A nanobody against a Pseudomonas DUF2591 domain-containing protein

The starting design was a nanobody that sat side-on against its target, a DUF2591 domain-containing protein from Pseudomonas, with the end of its CDR3 loop laid along a target strand. Every structure and binding effect described here was computed, and none was measured.

The target sequence: MSDRELLALAAKALDDPKLFANTTGGPWQYWIGFCEEMQCDVTRLWNPLEDDGDALRLANSVRLTIYHADLAVVVKHKQYSWEWLGEMVPEDGGDRNAAARRAIVRAAAEIGKSMQEKH

The starting nanobody: EVQLQASGGGLVQAGGSLRLSCAASRSLSLYISHGWYRQAPGKQRELVASITSDGSTNYPDSVKGRFAISRDNAENTVYLQMNSLKPEDTAVYYCNTINRNKIAFWGQGTQVTVSS

Co-folded model of the target and the binder:
């Protein structure tokens, strides 16, 4: 499953009306307000695979459990049938944040996939 | 932070061309990317072209080969050349720019209508 497909499913699981749906592969946009001084809408890029804050907010919104093992980050959700989704951490330890973000997004994507299949 | 003025929309027959302009109130060099999006009634806003500061472009398959994004740093303007227009290209077109903190600022829309 591509990163684009993962992000689309994770966006579905987030189910936030401020998040712009994106069907064409551009970056996801999260609406943050209208600036009266500039008379324009303002958004921020949303990508929980690349941004720690987006990943944390996603994990919190869908209420994931995150467990850190020595060489992996593993994630689960109490209400869904999968037990744990893991991402390996490189032996040098440099990408534990990236592993955590990816585990969070994969778990959120499984939730989003479950929501589609029930309809 | 930055004001964007989109223009150049109008009515055009299928097969025709239009060039949209997005004039910025600040230097384009301050921003990491610029994009054009469109929204038809009852549909979600979709990307149709983007250009990053290094000149890399991105297009969805629906417009690839027909649309071209470019920028003129001297005029602080981003362009969208639209060729071989189809009725399904009918939409309001919006431009945006994204700053180094990943905050995007949006222009007002310009209507493009393609008649068959």
């Amino acid at each position: 499953m591509s990163d684009r497909e993962l992000l689309a499913l994770a966006a579905k699981a987030l189910d936030d009306p401020k998040l712009f749906a994106n069907t064409t592969g551009g970056p996801w946009q999260y609406w943050i307000g209208f600036c009266e001084e500039m008379q324009c809408d303002v958004t921020r890029l949303w990508n929980p695979l690349e941004d720690d804050g987006d990943a944390l907010r996603l994990a919190n919104s869908v209420r994931l459990t995150i467990y850190h093992a020595d060489l992996a980050v593993v994630v689960k959700h109490k209400q869904y049938s999968w037990e744990w989704l893991g991402e390996m951490v490189p032996e040098d330890g440099g990408d534990r944040n990236a592993a955590a973000r990816r585990a969070i997004v994969r778990a959120a994507a499984e939730i989003g996939k479950s929501m589609q299949e029930k309809h | 932070e930055v004001q964007l003025q989109a223009s150049g929309g109008g009515l055009v027959q299928a097969g025709g061309s239009l060039r949209l302009s997005c004039a910025a109130s600040r230097s384009l060099s301050l921003y990491i990317s610029h994009g054009w999006y469109r929204q038809a009634p009852g549909k979600q806003r979709e990307l149709v072209a983007s250009i990053t500061s290094d000149g890399s472009t991105n297009y969805p398959d629906s417009v690839k080969g027909r649309f071209a994004i470019s920028r003129d740093n001297a005029e602080n303007t981003v362009y969208l050349q639209m060729n071989s227009l189809k009725p399904e290209d009918t939409a309001v077109y919006y431009c945006n720019t994204i700053n180094r903190n990943k905050i995007a600022f949006w222009g007002q829309g310009t209507q493009v209508t393609v008649s068959s």

Residues are numbered sequentially along each chain, not by an antibody scheme. The binder's Lys102, Ala104 and Trp106 paired backbone to backbone with target Leu45, Thr43 and Asp41. Alongside, binder Ile98 rested on target Leu45, Ile103 on target Arg44, and Phe105 on target Cys40 and Val42. The nanobody's framework also met target Met38 and a target loop running through Ala21, Thr24 and Gly26. This design served as the first running best.

Round one made the replacements Ile98→Val and Ala104→Gln in the binder, and it came out far behind in the prediction. The old residues had met target Leu45 and Thr43, but the variant could not be placed reliably, so neither replacement could be singled out.

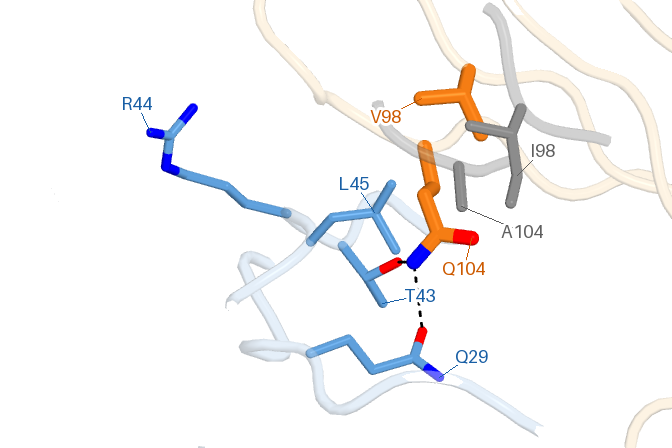
Ala104→Gln and Ile98→Val are shown with old side chains in gray, new ones in orange, and target Gln29, Thr43, Arg44 and Leu45 in blue. Each close-up shows one of several predicted models, with close polar atoms joined by dashes; only those that persist from model to model count as bonds in the text.

Round two tried Ser50→Asn and Phe105→Met, leaving the prediction essentially level. Position 50 had no lasting contact either way, and methionine covered target Cys40 and Val42 as phenylalanine had. That patch seemed to accept a flexible hydrophobic chain in place of a ring. Neither replacement was kept.

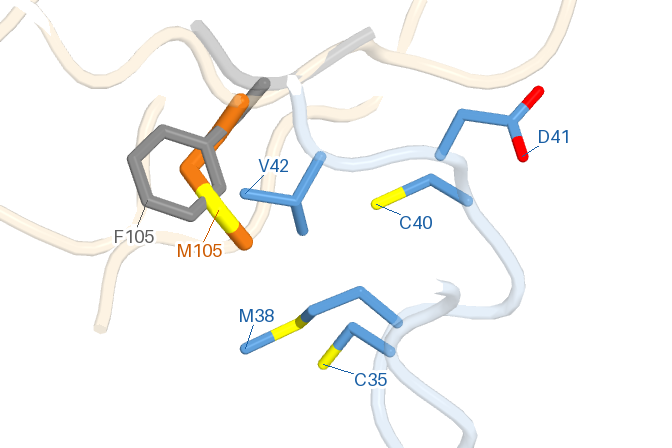
Phe105→Met is shown beside target Met38, Cys40 and Val42.

With Asn58→Val and Ile103→Ala in round three, the modelled interaction got much weaker. Binder Asn58 had only grazed target Gly25, whereas Ile103 had leaned on target Arg44. Alanine may have offered too little surface to arginine's long side chain, though no dependable pose emerged to confirm it.

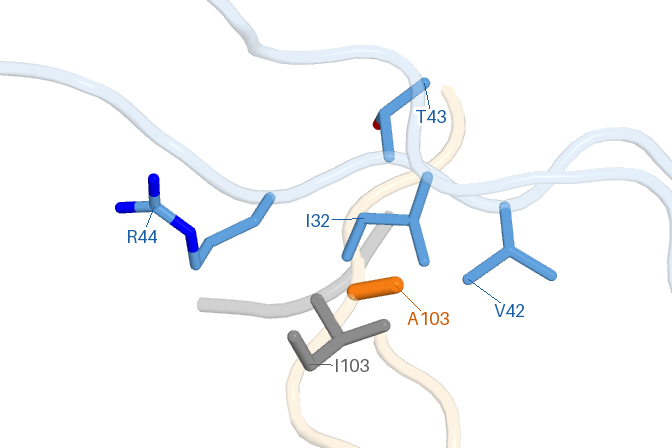
Ile103→Ala appears with target Ile32, Val42, Thr43 and Arg44.

Round four, Lys102→Leu with Ile103→Tyr, came out behind in the prediction. The original pair had lain against target Leu45 and Arg44, and the variant's placement was uncertain. Reshaping these side chains may have disturbed the strand pairing.

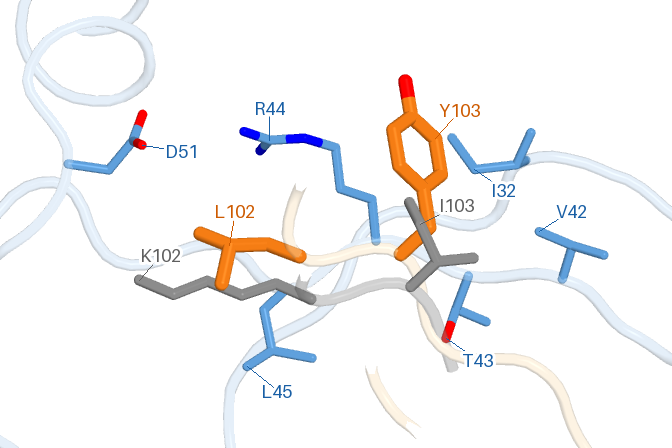
Lys102→Leu and Ile103→Tyr are drawn near target Arg44, Leu45 and Asp51.

Round five brought Thr52→Ser and Asn58→Tyr, and the modelled interaction got stronger. Position 52 made no steady contact before or after. At 58, a glancing touch on target Gly25 gave way to a hydrogen bond with the backbone of target Thr24, so tyrosine's longer reach was the likelier explanation, although it was not tested alone. Both replacements entered the running best.

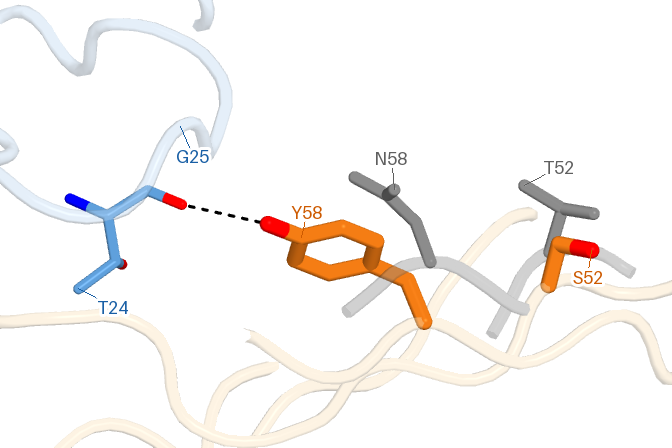
Asn58→Tyr and Thr52→Ser are shown with target Thr24 and Gly25.

Round six combined Ile98→Asp, Ala104→Asp and Phe105→Gly, a set expected to hurt badly. Binder Ile98 had covered target Leu45, Ala104 had paired with target Thr43, and Phe105 by then lay on target Met38 and Val42. The variant found no convincing position, plausibly because it stripped away hydrophobic surface and added charges that are costly to bury.

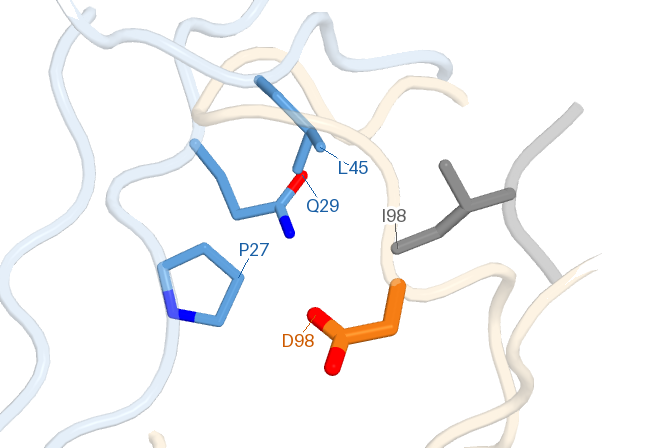
Ile98→Asp, laid onto the earlier design's pose, is shown near target Pro27, Gln29 and Leu45.

In round seven, Tyr58→Lys and Phe105→Met weakened the modelled interaction. Methionine held on to target Met38 and Val42 and added Cys40, but lysine lost the hydrogen bond to target Thr24 and merely brushed Gly25. That loss, with little in return, was the probable cost.

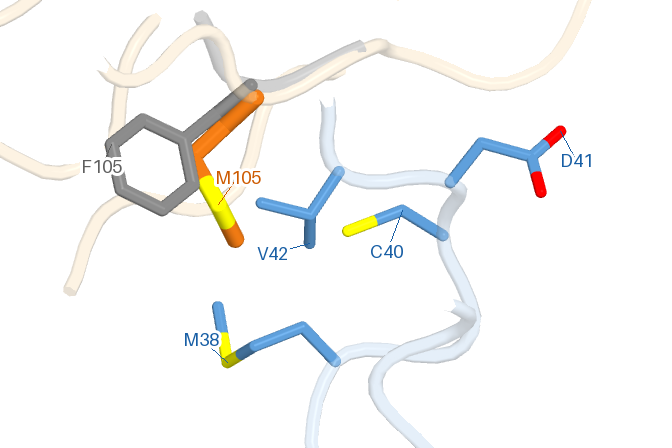
Phe105→Met is drawn with target Met38, Cys40, Asp41 and Val42.

Round eight paired Ser50→Asn with Tyr58→Lys and fell far behind in the prediction. The tyrosine that bonded to target Thr24 was again removed, and this time no trustworthy pose remained. Binder Ser50 had made no steady contact, so the size of the drop went unexplained.

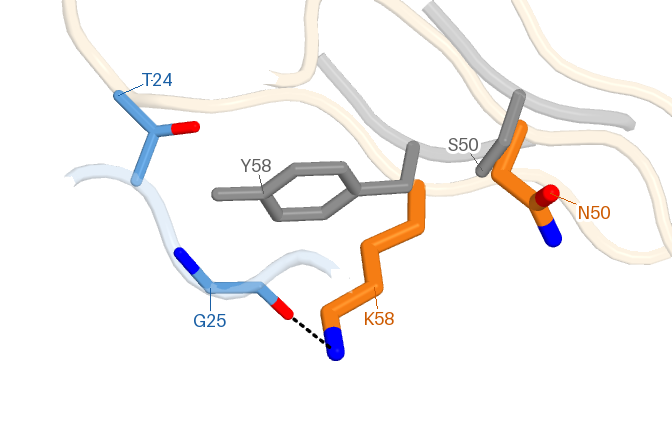
Tyr58→Lys and Ser50→Asn appear with target Thr24 and Gly25.

Ser33→Glu and Phe105→Met, in round nine, made no appreciable difference to the prediction. Glutamate just reached target Pro27, where serine had lacked a partner, and methionine again spread over target Met38, Cys40 and Val42. These small additions apparently counted for little, and the running best stood.

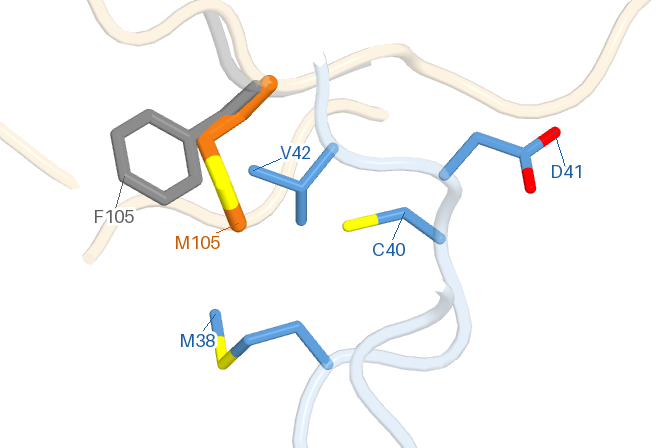
Phe105→Met is seen against target Met38, Cys40, Asp41 and Val42.

Round ten put Ser33→Glu together with Ser50→Asn, and the pair was expected to hurt. Neither position consistently touched the target before or after, so the contacts offered no explanation.

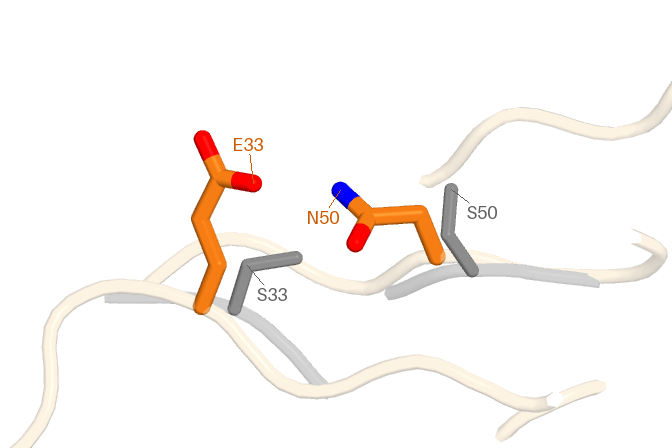
Ser33→Glu and Ser50→Asn are shown with no target residue near enough to draw.

After Leu28→Ile, Asn99→Glu and Lys102→Leu in round eleven, the modelled interaction was far weaker. Of the old residues, only Lys102 had engaged the target, at Leu45, and the variant had no clear placement. Removing a positive charge and adding a negative one near target Asp51 might have been unfavorable, but that remained a guess.

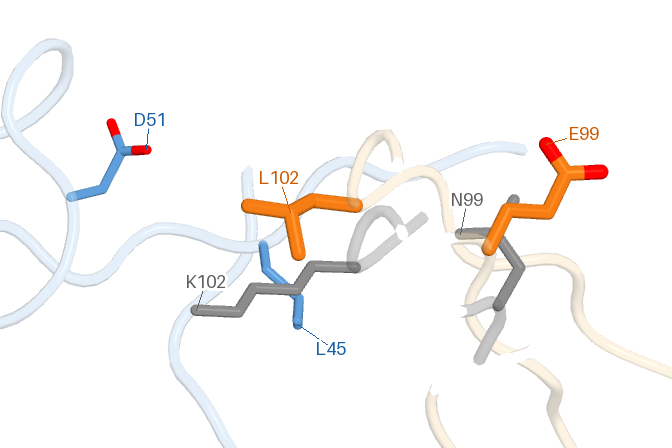
Lys102→Leu and Asn99→Glu are drawn with target Leu45 and Asp51.

Round twelve made Tyr58→Phe, Ile103→Arg and Ala104→Leu, and it landed far behind in the prediction. Phenylalanine lacked the hydroxyl that had presumably bonded to target Thr24, arginine put a like charge where isoleucine had met target Arg44, and leucine added bulk by target Thr43. Any of these could have mattered, and the pose was too uncertain to tell.

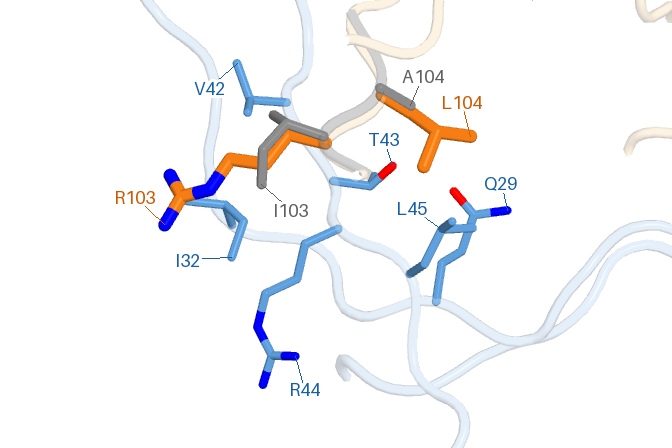
Ala104→Leu and Ile103→Arg appear beside target Gln29, Thr43 and Arg44.

Round thirteen, with Ile98→Leu, Lys102→Glu and Ala104→Leu, was expected to hurt severely. The old residues had held target Leu45 and Thr43, and no reliable arrangement replaced them. Every variant that enlarged binder Ala104 had now fared very poorly, suggesting limited room there, though other replacements always came along.

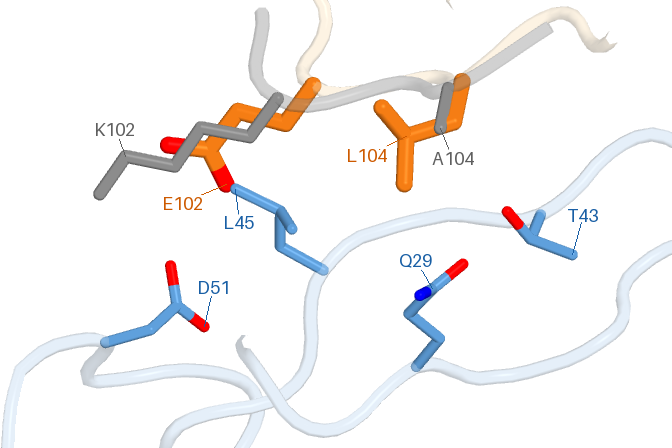
Lys102→Glu and Ala104→Leu are shown with target Gln29, Thr43, Leu45 and Asp51.

Round fourteen joined Ile98→Val to Phe105→Met and came out ahead in the prediction. The smaller valine still reached target Leu45, while methionine added target Cys40 to Met38 and Val42. Methionine had brought no evident gain in earlier pairings, so the benefit may have depended on valine or on the combination. The result also cast suspicion on Ala104→Gln as the trouble in round one. This variant became the running best.

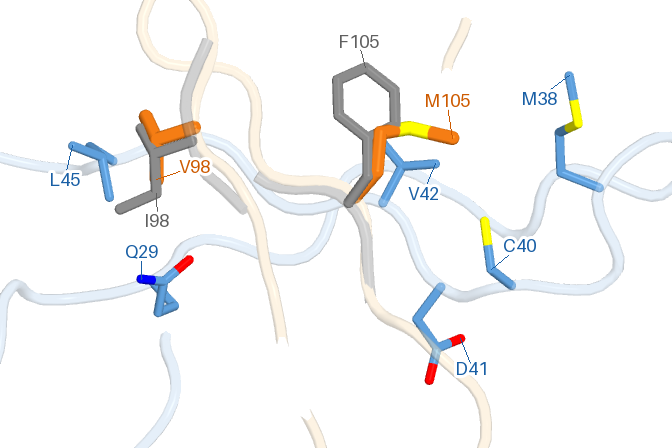
Phe105→Met and Ile98→Val are drawn with target Met38, Cys40, Val42 and Leu45.

Round fifteen introduced Ser33→Glu, Tyr58→Lys and Val98→Ala, and the modelled interaction strengthened. Glutamate settled against target Pro27, lysine traded the bond to target Thr24 for packing along Gly25 and Gly26, and alanine still touched target Leu45.

The framework's contacts shifted too. Binder Tyr37 met target Gln29, and binder Arg45 gained a backbone hydrogen bond with target Ala21 and a salt bridge with target Asp41. Meanwhile target Thr24 lost its contact with binder Glu46 and its hydrogen bond with binder Leu47. The nanobody seemed to have reseated itself, which might explain why lysine suited this combination after two losing ones. All three replacements were carried forward.

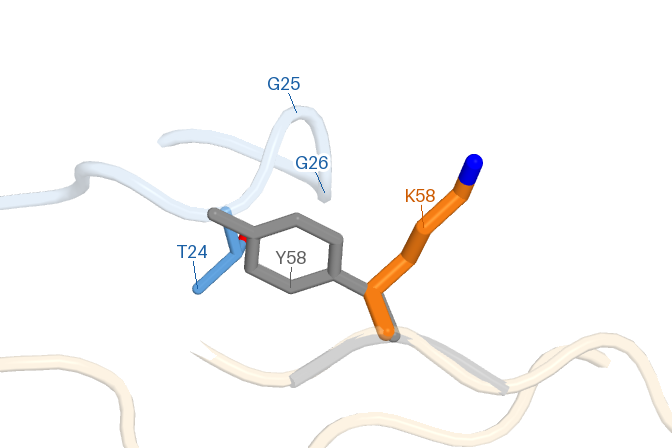
Tyr58→Lys is shown by target Thr24, Gly25 and Gly26, with the old binder laid onto the new pose.

Round sixteen tried Lys58→Trp and Ile103→Phe, which put the design far behind in the prediction. Lysine had lain along target Gly25 and Gly26, and isoleucine against target Arg44. The rings may have fitted poorly at either site, but the variant gave no credible pose to examine.

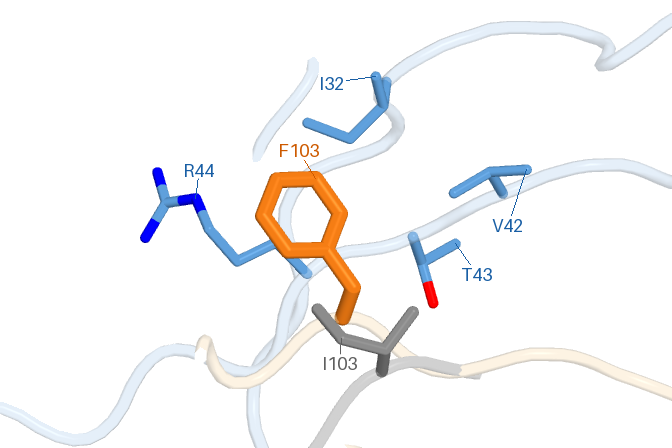
Ile103→Phe appears with target Ile32, Val42, Thr43 and Arg44.

The best design overall was the one from round fifteen, differing from the start by Ser33→Glu, Thr52→Ser, Asn58→Lys, Ile98→Ala and Phe105→Met. It came out far ahead of the start in the prediction, with moderate confidence in its modelled interface.

Its sequence: EVQLQASGGGLVQAGGSLRLSCAASRSLSLYIEHGWYRQAPGKQRELVASISSDGSTKYPDSVKGRFAISRDNAENTVYLQMNSLKPEDTAVYYCNTANRNKIAMWGQGTQVTVSS

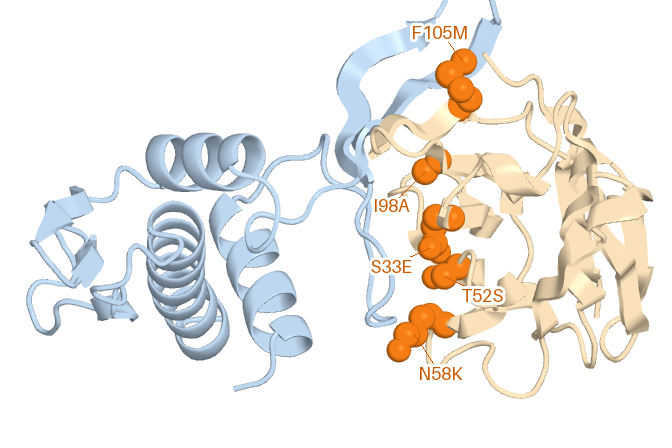
The whole final complex is shown with the target in pale blue, the binder in pale orange, and side chains that differ from the start as orange spheres.

So what did this target want from a binder? The predictions favored backbone pairing from binder Lys102, Ala104 and Trp106 to the target strand between Asp41 and Leu45, with isoleucine at 103 against target Arg44. Around that core they favored a small hydrophobic side chain at 98 by target Leu45, and a larger one at 105, methionine or phenylalanine, over target Met38 and Val42. Binder Tyr37 and Arg45 supplied polar partners for target Gln29 and Asp41. At the target's glycine-containing loop, position 58 did well as a hydrogen-bonding tyrosine, or as lysine when binder Glu33 and Ala98 came with it.

The predictions went against designs that enlarged binder Ala104, replaced Lys102 or Ile103, or traded hydrophobic CDR3 residues for aspartate and glycine, and asparagine at 50 never featured in a gain. Because the replacements always came in groups, these preferences were firmer for the combinations than for any single residue.